# Sequence variation in a minibinder against a bacterial protein tyrosine phosphatase

The target is a bacterial protein tyrosine phosphatase with the sequence: MANLLFVCTGNAARSVMAVTMMRDMTSTLEIRGAGTFSIPGLPMSQRTREALAGMNLSDPKHRSHQLESEDCHWADLIIVFESEHVQYIRRKHPEATSITGTLPRIAKFLKASQSDFAHRVTELQLGDVMIEPWEEVQDPAGGDQDIFDACAQEIKGYLSSLQENLNG

The starting binder is a helical protein of 80 residues: GVAAAERRARELVAEIKRLAAEGKDYERFLAALVELYRVVKRYADESAEIVALLNQVTLEVYRLSPEHEKVIERLADFVA

Backbone model:
């Protein structure tokens, strides 16, 4: 069983989409979300809620959470969406550097394996990676509903690939 | 600079509270919240005070009425 932490900026859109979808895809993992700059207690964005509803998903209890050291110690893998999130974690939570990577990279390179999960994450060498444009998921903030819907579909695609490799 | 950002944040908080109490011009209310968020995000590492101002006013106005809650959900579209 692995502890996955999804982190975006506000914990109101991208990480909420990922958490809600991933919890629907599996019952064998522990899934949490946080933000690098959250307003604590904020509901998810209206357009995020509508995008998830279009996939028959919801999380009415969601309240935005600011990333804390306790979250980093809880996580076996921290999944983010852009280089700025990686840089924030390397700066503010350096103990989590080796377990932090972008969703597209993790979906692409985390392999199905008989090895324990911590070893599989270590083999990704996430702390040594320089983040490239291909592995970023664009922030939908300020966009129309179509932009949020497209963001949700992109995240769903990466999570489907990731879930297949997690055996869970 | 951070001193100017702190002055602007206090001005925006006062405006947000006034607009929230009036309960009429929700587009100006949202615009003021969005501006406050952007100012605070830019200087958050330099002033714990303006981060606290944003968090306090947002939760205070969120609890005023269902109409204010809807505006805060719209603010969240910009926070991501």

The site consists mostly of target loops. Binder helix 2 lies against target Phe37 and reaches Arg91 and Lys92, while helix 3 covers the target loop from Phe37 to Pro43. Helix 4 and the binder's C-terminus meet the target stretch from Leu42 to Arg49 and the loops around Gly10 and Gly142.

All structures and binding outcomes described here are computed predictions, and none has been measured. Each design mutates the binder and is compared with the parent sequence, meaning the best-ranked sequence up to that point.

## 1. Alanine 76 to glutamine

Mutating alanine 76 to glutamine gives a design that ranks far worse than the parent sequence. The alanine, in helix 4, rests against target Leu42 and Ser45. The mutant cannot be placed reliably on the target, so there are no new contacts from which to explain the loss.

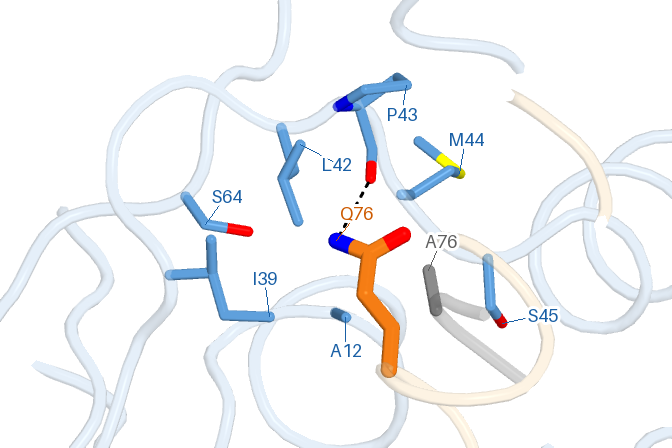
Alanine 76 to glutamine, with the old side chain in gray, the new one in orange and target residues, including Leu42 and Ser45, in blue. Here and below, any dashes link polar atoms that lie close in one sampled model; the text goes by what most predictions agree on, which may be fewer bonds.

## 2. Glutamate 73 to asparagine

With glutamate 73 changed to asparagine, the binder is predicted to bind much more weakly. This helix 4 glutamate lies against target Pro43, shares a backbone hydrogen bond with Gln46 and forms a salt bridge with Arg49. Asparagine only grazes target Pro43, Ser45 and Gln46, probably because it lacks both the reach and the charge to engage the arginine.

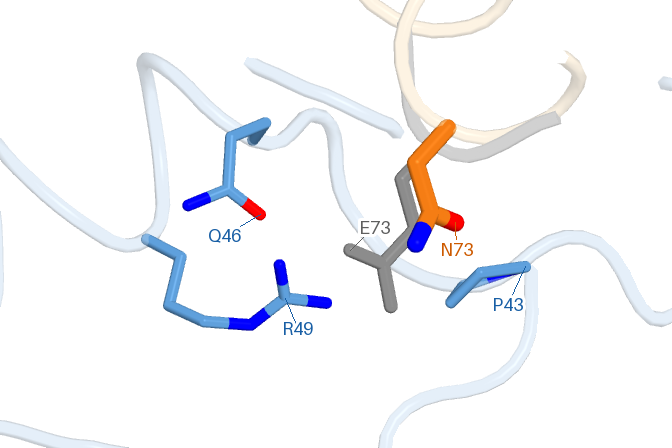
Glutamate 73 to asparagine, beside target Pro43, Gln46 and Arg49.

## 3. Aspartate 77 to tyrosine

The mutation of aspartate 77 to tyrosine is computed to be highly unfavorable. From helix 4, the aspartate hydrogen-bonds to target Ser45 and the backbone of Gln46 and Arg47, while its own backbone bonds to that of target Gly142. No dependable pose emerges for the mutant, but a bulky ring is plausibly a poor substitute for a compact carboxylate in this polar network.

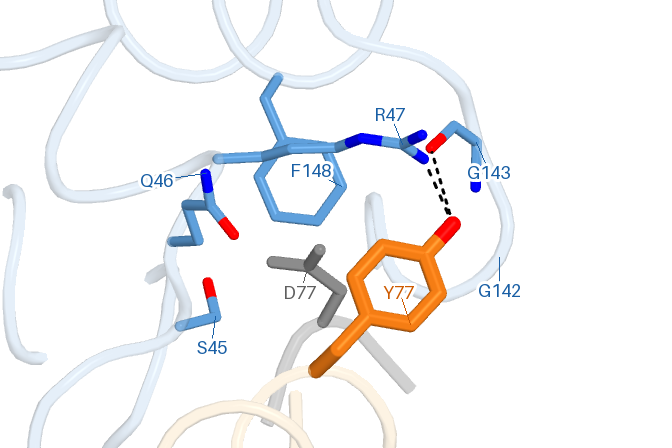
Aspartate 77 to tyrosine, with target Ser45, Gln46, Arg47 and Gly142.

## 4. Glutamate 73 to tyrosine

Changing glutamate 73 to tyrosine reduces predicted binding. The ring leans on target Pro43 and Arg49, but the salt bridge and the backbone bond to target Gln46 disappear, as does the bond between binder Ala80 and target Gly10. Packing alone appears unable to replace the polar contacts.

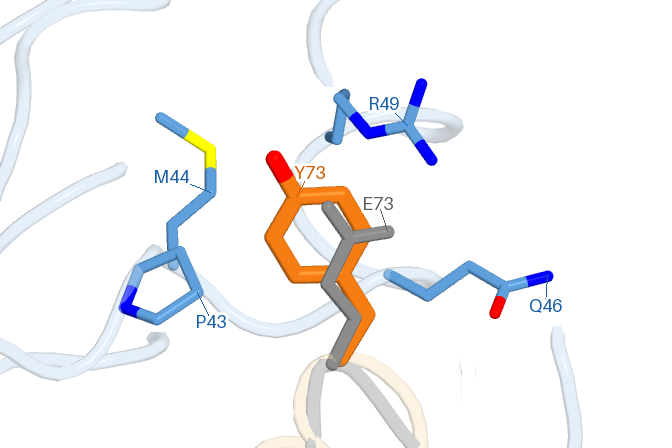
Glutamate 73 to tyrosine, near target Pro43, Gln46 and Arg49.

## 5. Asparagine 55 to leucine

The design carrying asparagine 55 to leucine, in helix 3, ranks worse. Asparagine only brushes target Ser38, Ile39 and Pro40, whereas leucine settles against Ile39. Such a hydrophobic pairing would ordinarily seem helpful, so the contacts do not explain the result.

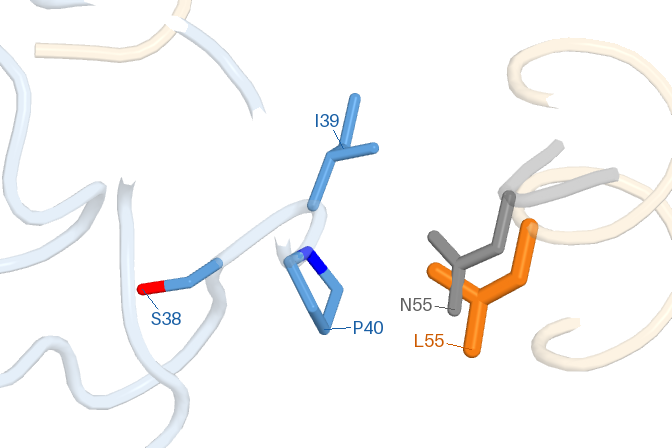
Asparagine 55 to leucine, facing target Ser38, Ile39 and Pro40.

## 6. Asparagine 55 to serine and arginine 74 to lysine

When asparagine 55 to serine is combined with arginine 74 to lysine, predicted binding is greatly reduced. Serine makes no lasting target contact, and the lysine in helix 4 skims target Gln46 much as arginine does. Binder Asp77 gains a salt bridge with target Arg47, but binder Ala80 loses its backbone bond to target Gly10. The loss cannot be assigned to either mutation alone.

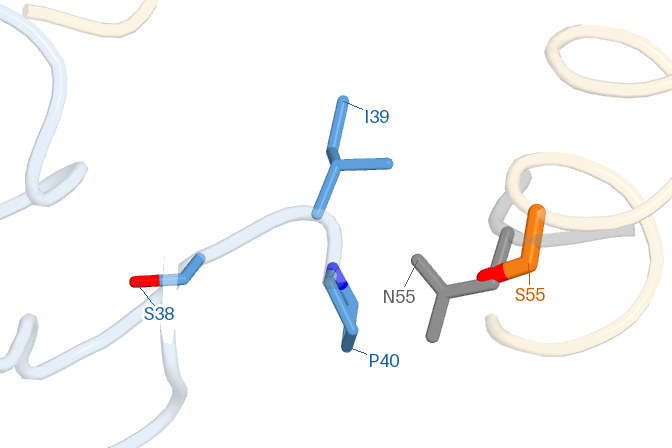
Asparagine 55 to serine, with target Ser38, Ile39 and Pro40.

## 7. Valine 40 to leucine

Mutating valine 40 to leucine is computed to be unfavorable. Both side chains contact target Phe37 from helix 2, but the surrounding contacts change. Binder Tyr37 gains a hydrogen bond to the backbone of target Phe37 and a contact with Ile39, which binder Thr58 no longer touches. Binder Tyr62 trades packing against target Pro43 for a bond to the Pro40 backbone. The larger leucine may shift how the helices sit on this loop.

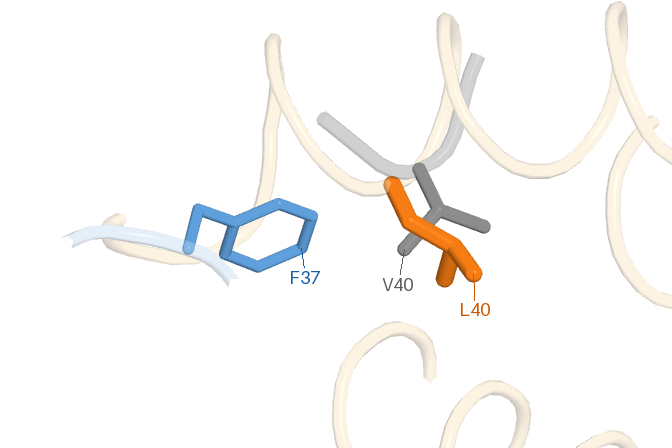
Valine 40 to leucine, next to target Phe37.

## 8. Alanine 80 to lysine

With alanine 80 changed to lysine, the design is predicted to bind more weakly. The C-terminal alanine touches target Ala141 and shares a backbone hydrogen bond with Gly10; lysine lies against target Thr9 and Asp139 instead. Binder Ala76, Phe78 and Val79 lose their respective contacts with target Leu42, Gly142 and Gly10, suggesting that the long side chain displaces the end of the binder.

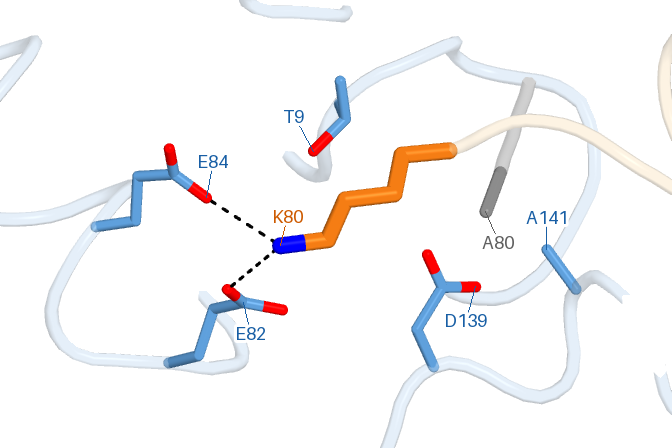
Alanine 80 to lysine, with the old binder superimposed on the new pose near target Thr9, Asp139 and Ala141.

## 9. Alanine 80 to glycine

Changing alanine 80 to glycine improves predicted binding. Glycine gives up the contact with target Ala141, keeps the backbone bond to Gly10 and adds another to Ala13. Binder Asp77 also gains a salt bridge with target Arg47. With no side chain and a more flexible backbone, the terminus can probably fit more closely into the target loop. This design becomes the parent sequence.

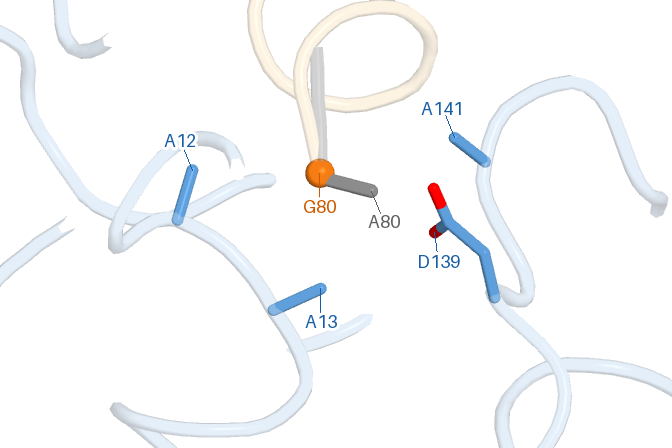
Alanine 80 to glycine, among target Ala12, Ala13, Asp139 and Ala141.

## 10. Leucine 59 to serine and arginine 74 to glycine

A design pairing leucine 59 to serine with arginine 74 to glycine ranks far worse than the new parent sequence. The helix 3 leucine covers target Gly41 and the arginine lightly touches target Gln46, while neither replacement holds a target contact. Lost packing and the poor helix-forming tendency of glycine could both contribute, but their effects are not separated here.

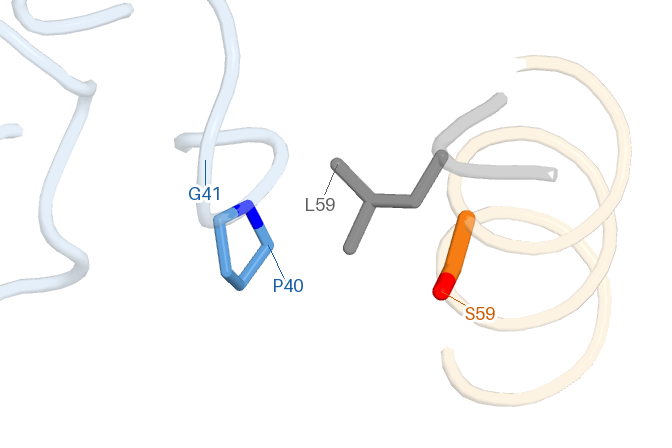
Leucine 59 to serine, beside target Pro40 and Gly41.

## 11. Aspartate 77 to glutamine

After mutation of aspartate 77 to glutamine, predicted binding is sharply reduced. Glutamine still touches target Ser45 and hydrogen-bonds to Arg47 and Gly142, but it lacks the salt bridge and the bonds to Ser45 and the Gln46 and Arg47 backbone. Among other shifts, binder Glu73 and Gly80 lose their backbone bonds to target Gln46 and Ala13, respectively. Together with the tyrosine variant, this suggests that the site needs a short, negatively charged side chain.

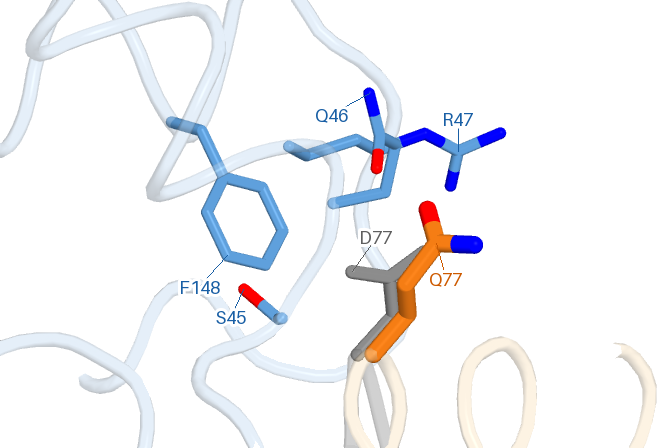
Aspartate 77 to glutamine, with target Ser45, Gln46, Arg47 and Phe148.

## 12. Valine 40 to alanine

Mutating valine 40 to alanine leaves predicted binding essentially unchanged. In this parent sequence valine makes only glancing contact with target Phe37; alanine sits against the ring, while binder Leu59 loses contact with target Gly41. The position seems to tolerate a smaller side chain more readily than a larger one. Valine is retained.

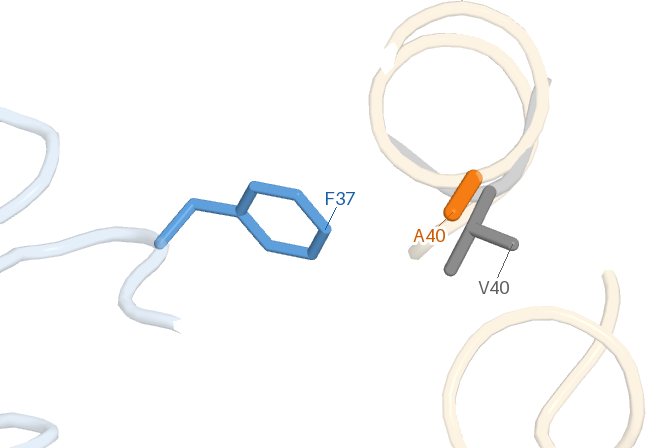
Valine 40 to alanine, next to target Phe37.

## 13. Arginine 74 to proline

The change of arginine 74 to proline is computed to be strongly unfavorable. The position itself loses only a marginal contact with target Gln46. However, binder Glu73 loses its backbone bond to that residue, and binder Leu59 and Tyr62 leave target Gly41 and Pro43. New contacts, including a salt bridge from binder Glu69 to target Arg63, do not compensate. Proline, which lacks a backbone amide hydrogen, probably distorts helix 4.

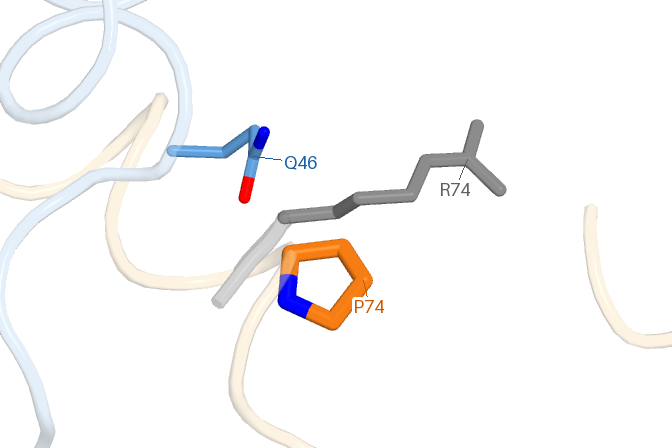
Arginine 74 to proline, near target Gln46.

## 14. Glutamate 73 to asparagine in the Gly80 background

Introduced into the parent sequence carrying Gly80, glutamate 73 to asparagine again ranks far worse. The salt bridge to target Arg49, the backbone bond to Gln46 and the packing against Pro43 and Gln46 all give way to faint contacts, and binder Leu59 parts from target Gly41. The preference for a long acidic side chain thus appears to hold in both backgrounds.

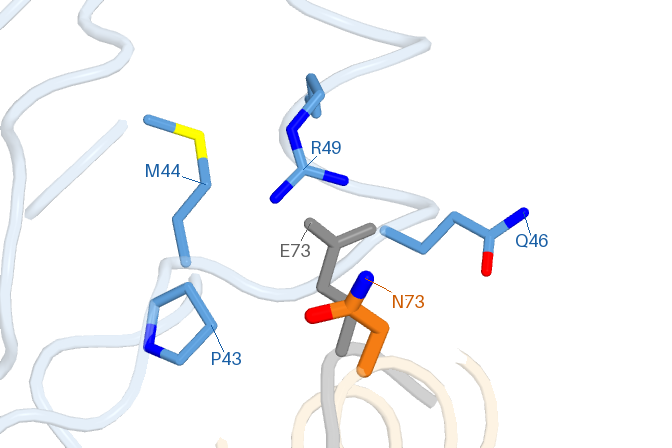
Glutamate 73 to asparagine, with target Pro43, Met44, Gln46 and Arg49.

## 15. Aspartate 45 to glutamate

The design with aspartate 45 changed to glutamate ranks about level with the parent sequence. The helix 2 aspartate forms salt bridges with target Arg91 and Lys92; glutamate keeps the first and rests against Lys92. These flexible basic side chains can presumably accommodate either acid. Aspartate stays in place.

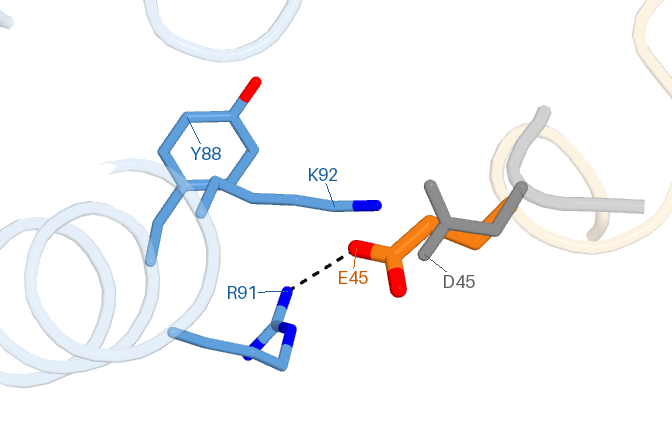
Aspartate 45 to glutamate, facing target Tyr88, Arg91 and Lys92.

## 16. Glycine 80 to tyrosine

With glycine 80 mutated to tyrosine, the binder is predicted to bind far more weakly. Tyrosine contacts target Gly10, Ala12 and Ile39 and hydrogen-bonds to the Ile39 backbone, and binder helix 3 gains some packing. Yet the backbone bonds to target Gly10 and Ala13 vanish, and binder Phe78 and Val79 lose their contacts with target Gly142 and Gly10. As with lysine, bulk seems to keep the terminal backbone out of position.

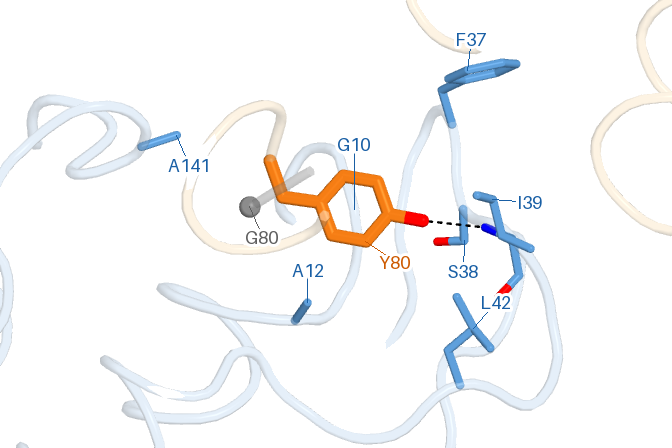
Glycine 80 to tyrosine, among target Gly10, Ala12, Ile39 and Leu42.

## 17. Phenylalanine 29 to leucine

Mutating phenylalanine 29 to leucine is computed to be favorable. Neither residue at this helix 2 position makes a persistent target contact, so the interface offers no explanation, although an effect on the binder's own packing is possible. Leu29 joins Gly80 in the parent sequence.

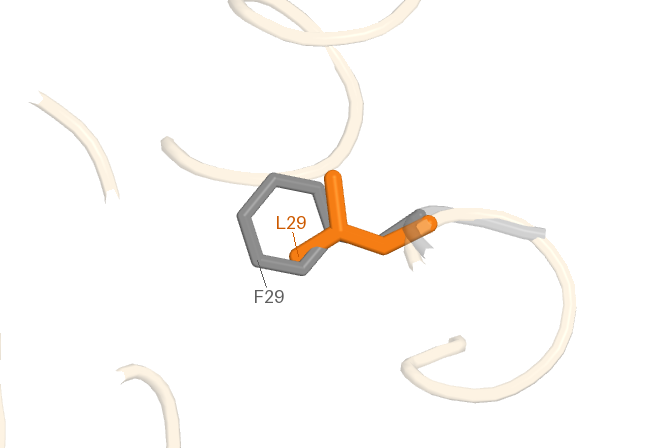
Phenylalanine 29 to leucine, with no target residue near enough to be shown.

## 18. Threonine 58 to serine and alanine 76 to glutamine

The design combining threonine 58 to serine with alanine 76 to glutamine is predicted to bind more tightly, and both mutations are kept. In helix 3, threonine lies against target Ile39, whereas serine only grazes Ile39 and Leu42. Glutamine keeps alanine's contacts with target Leu42 and Ser45, extends to Ala12 and Met44, and hydrogen-bonds to Ser64 and the Pro43 backbone. Binder Gly80 adds a backbone bond to target Ala12 and binder Tyr62 reaches target Leu42, while binder Val79 leaves target Gly10.

The same glutamine ranks far worse in design 1, so its effect appears to depend on context. The smaller serine may make room for it, but Leu29 and Gly80 are also present now, and no variant isolates the cause.

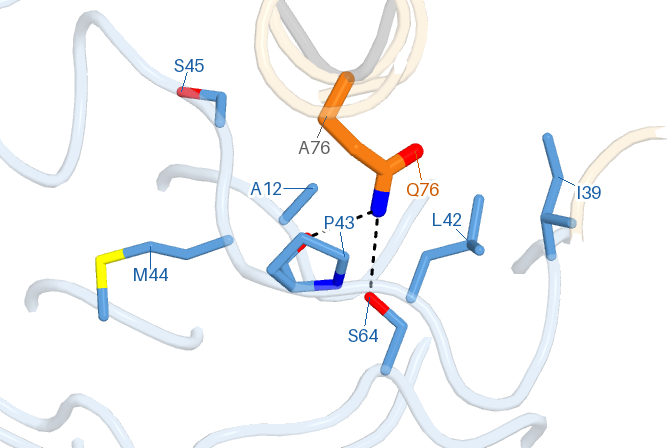
Alanine 76 to glutamine, with target Ala12, Leu42, Pro43, Met44, Ser45 and Ser64.

## The final design and the preferences of the site

Design 18 is the best overall and ranks far better than the starting binder. It carries Leu29, Ser58, Gln76 and Gly80, and its interface is predicted with confidence.

Its sequence is: GVAAAERRARELVAEIKRLAAEGKDYERLLAALVELYRVVKRYADESAEIVALLNQVSLEVYRLSPEHEKVIERLQDFVG

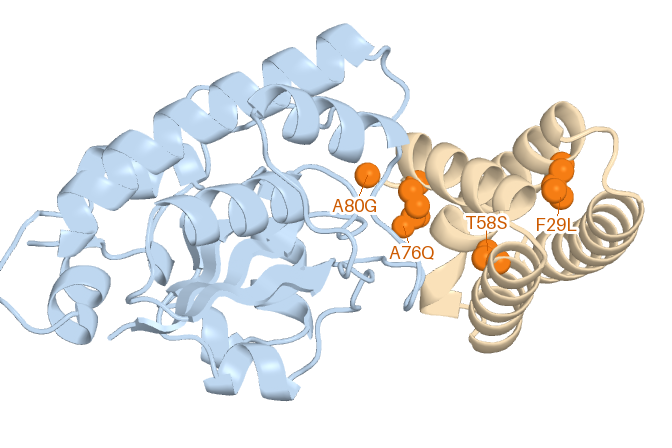
The whole final complex, with the target in pale blue, the binder in pale orange and the side chains that differ from the start as orange spheres.

The predictions favor an interface anchored by helix 4 and the C-terminus. Binder Glu73 supplies a long acidic side chain for target Arg49, and binder Asp77 a short one for target Ser45, Gln46 and Arg47. Glycine is preferred at binder position 80, where the backbone bonds to target Gly10, Ala12 and Ala13. Glutamine at binder position 76 adds hydrogen bonds, but ranks well only in the design that also has Ser58, Leu29 and Gly80.

Around this anchor, binder Tyr37, Leu54, Leu59, Tyr62 and Ile72 provide aromatic and aliphatic cover for the target loop from Phe37 to Pro43. Valine or alanine suits binder position 40, and either acid at position 45 pairs with target Arg91. The predictions disfavor neutral replacements for the binder's acids at 73 and 77, large side chains at 80, leucine at 40 or 55, and proline at 74. Extra packing is generally a poor exchange for the salt bridges and backbone hydrogen bonds that hold the end of the binder in place.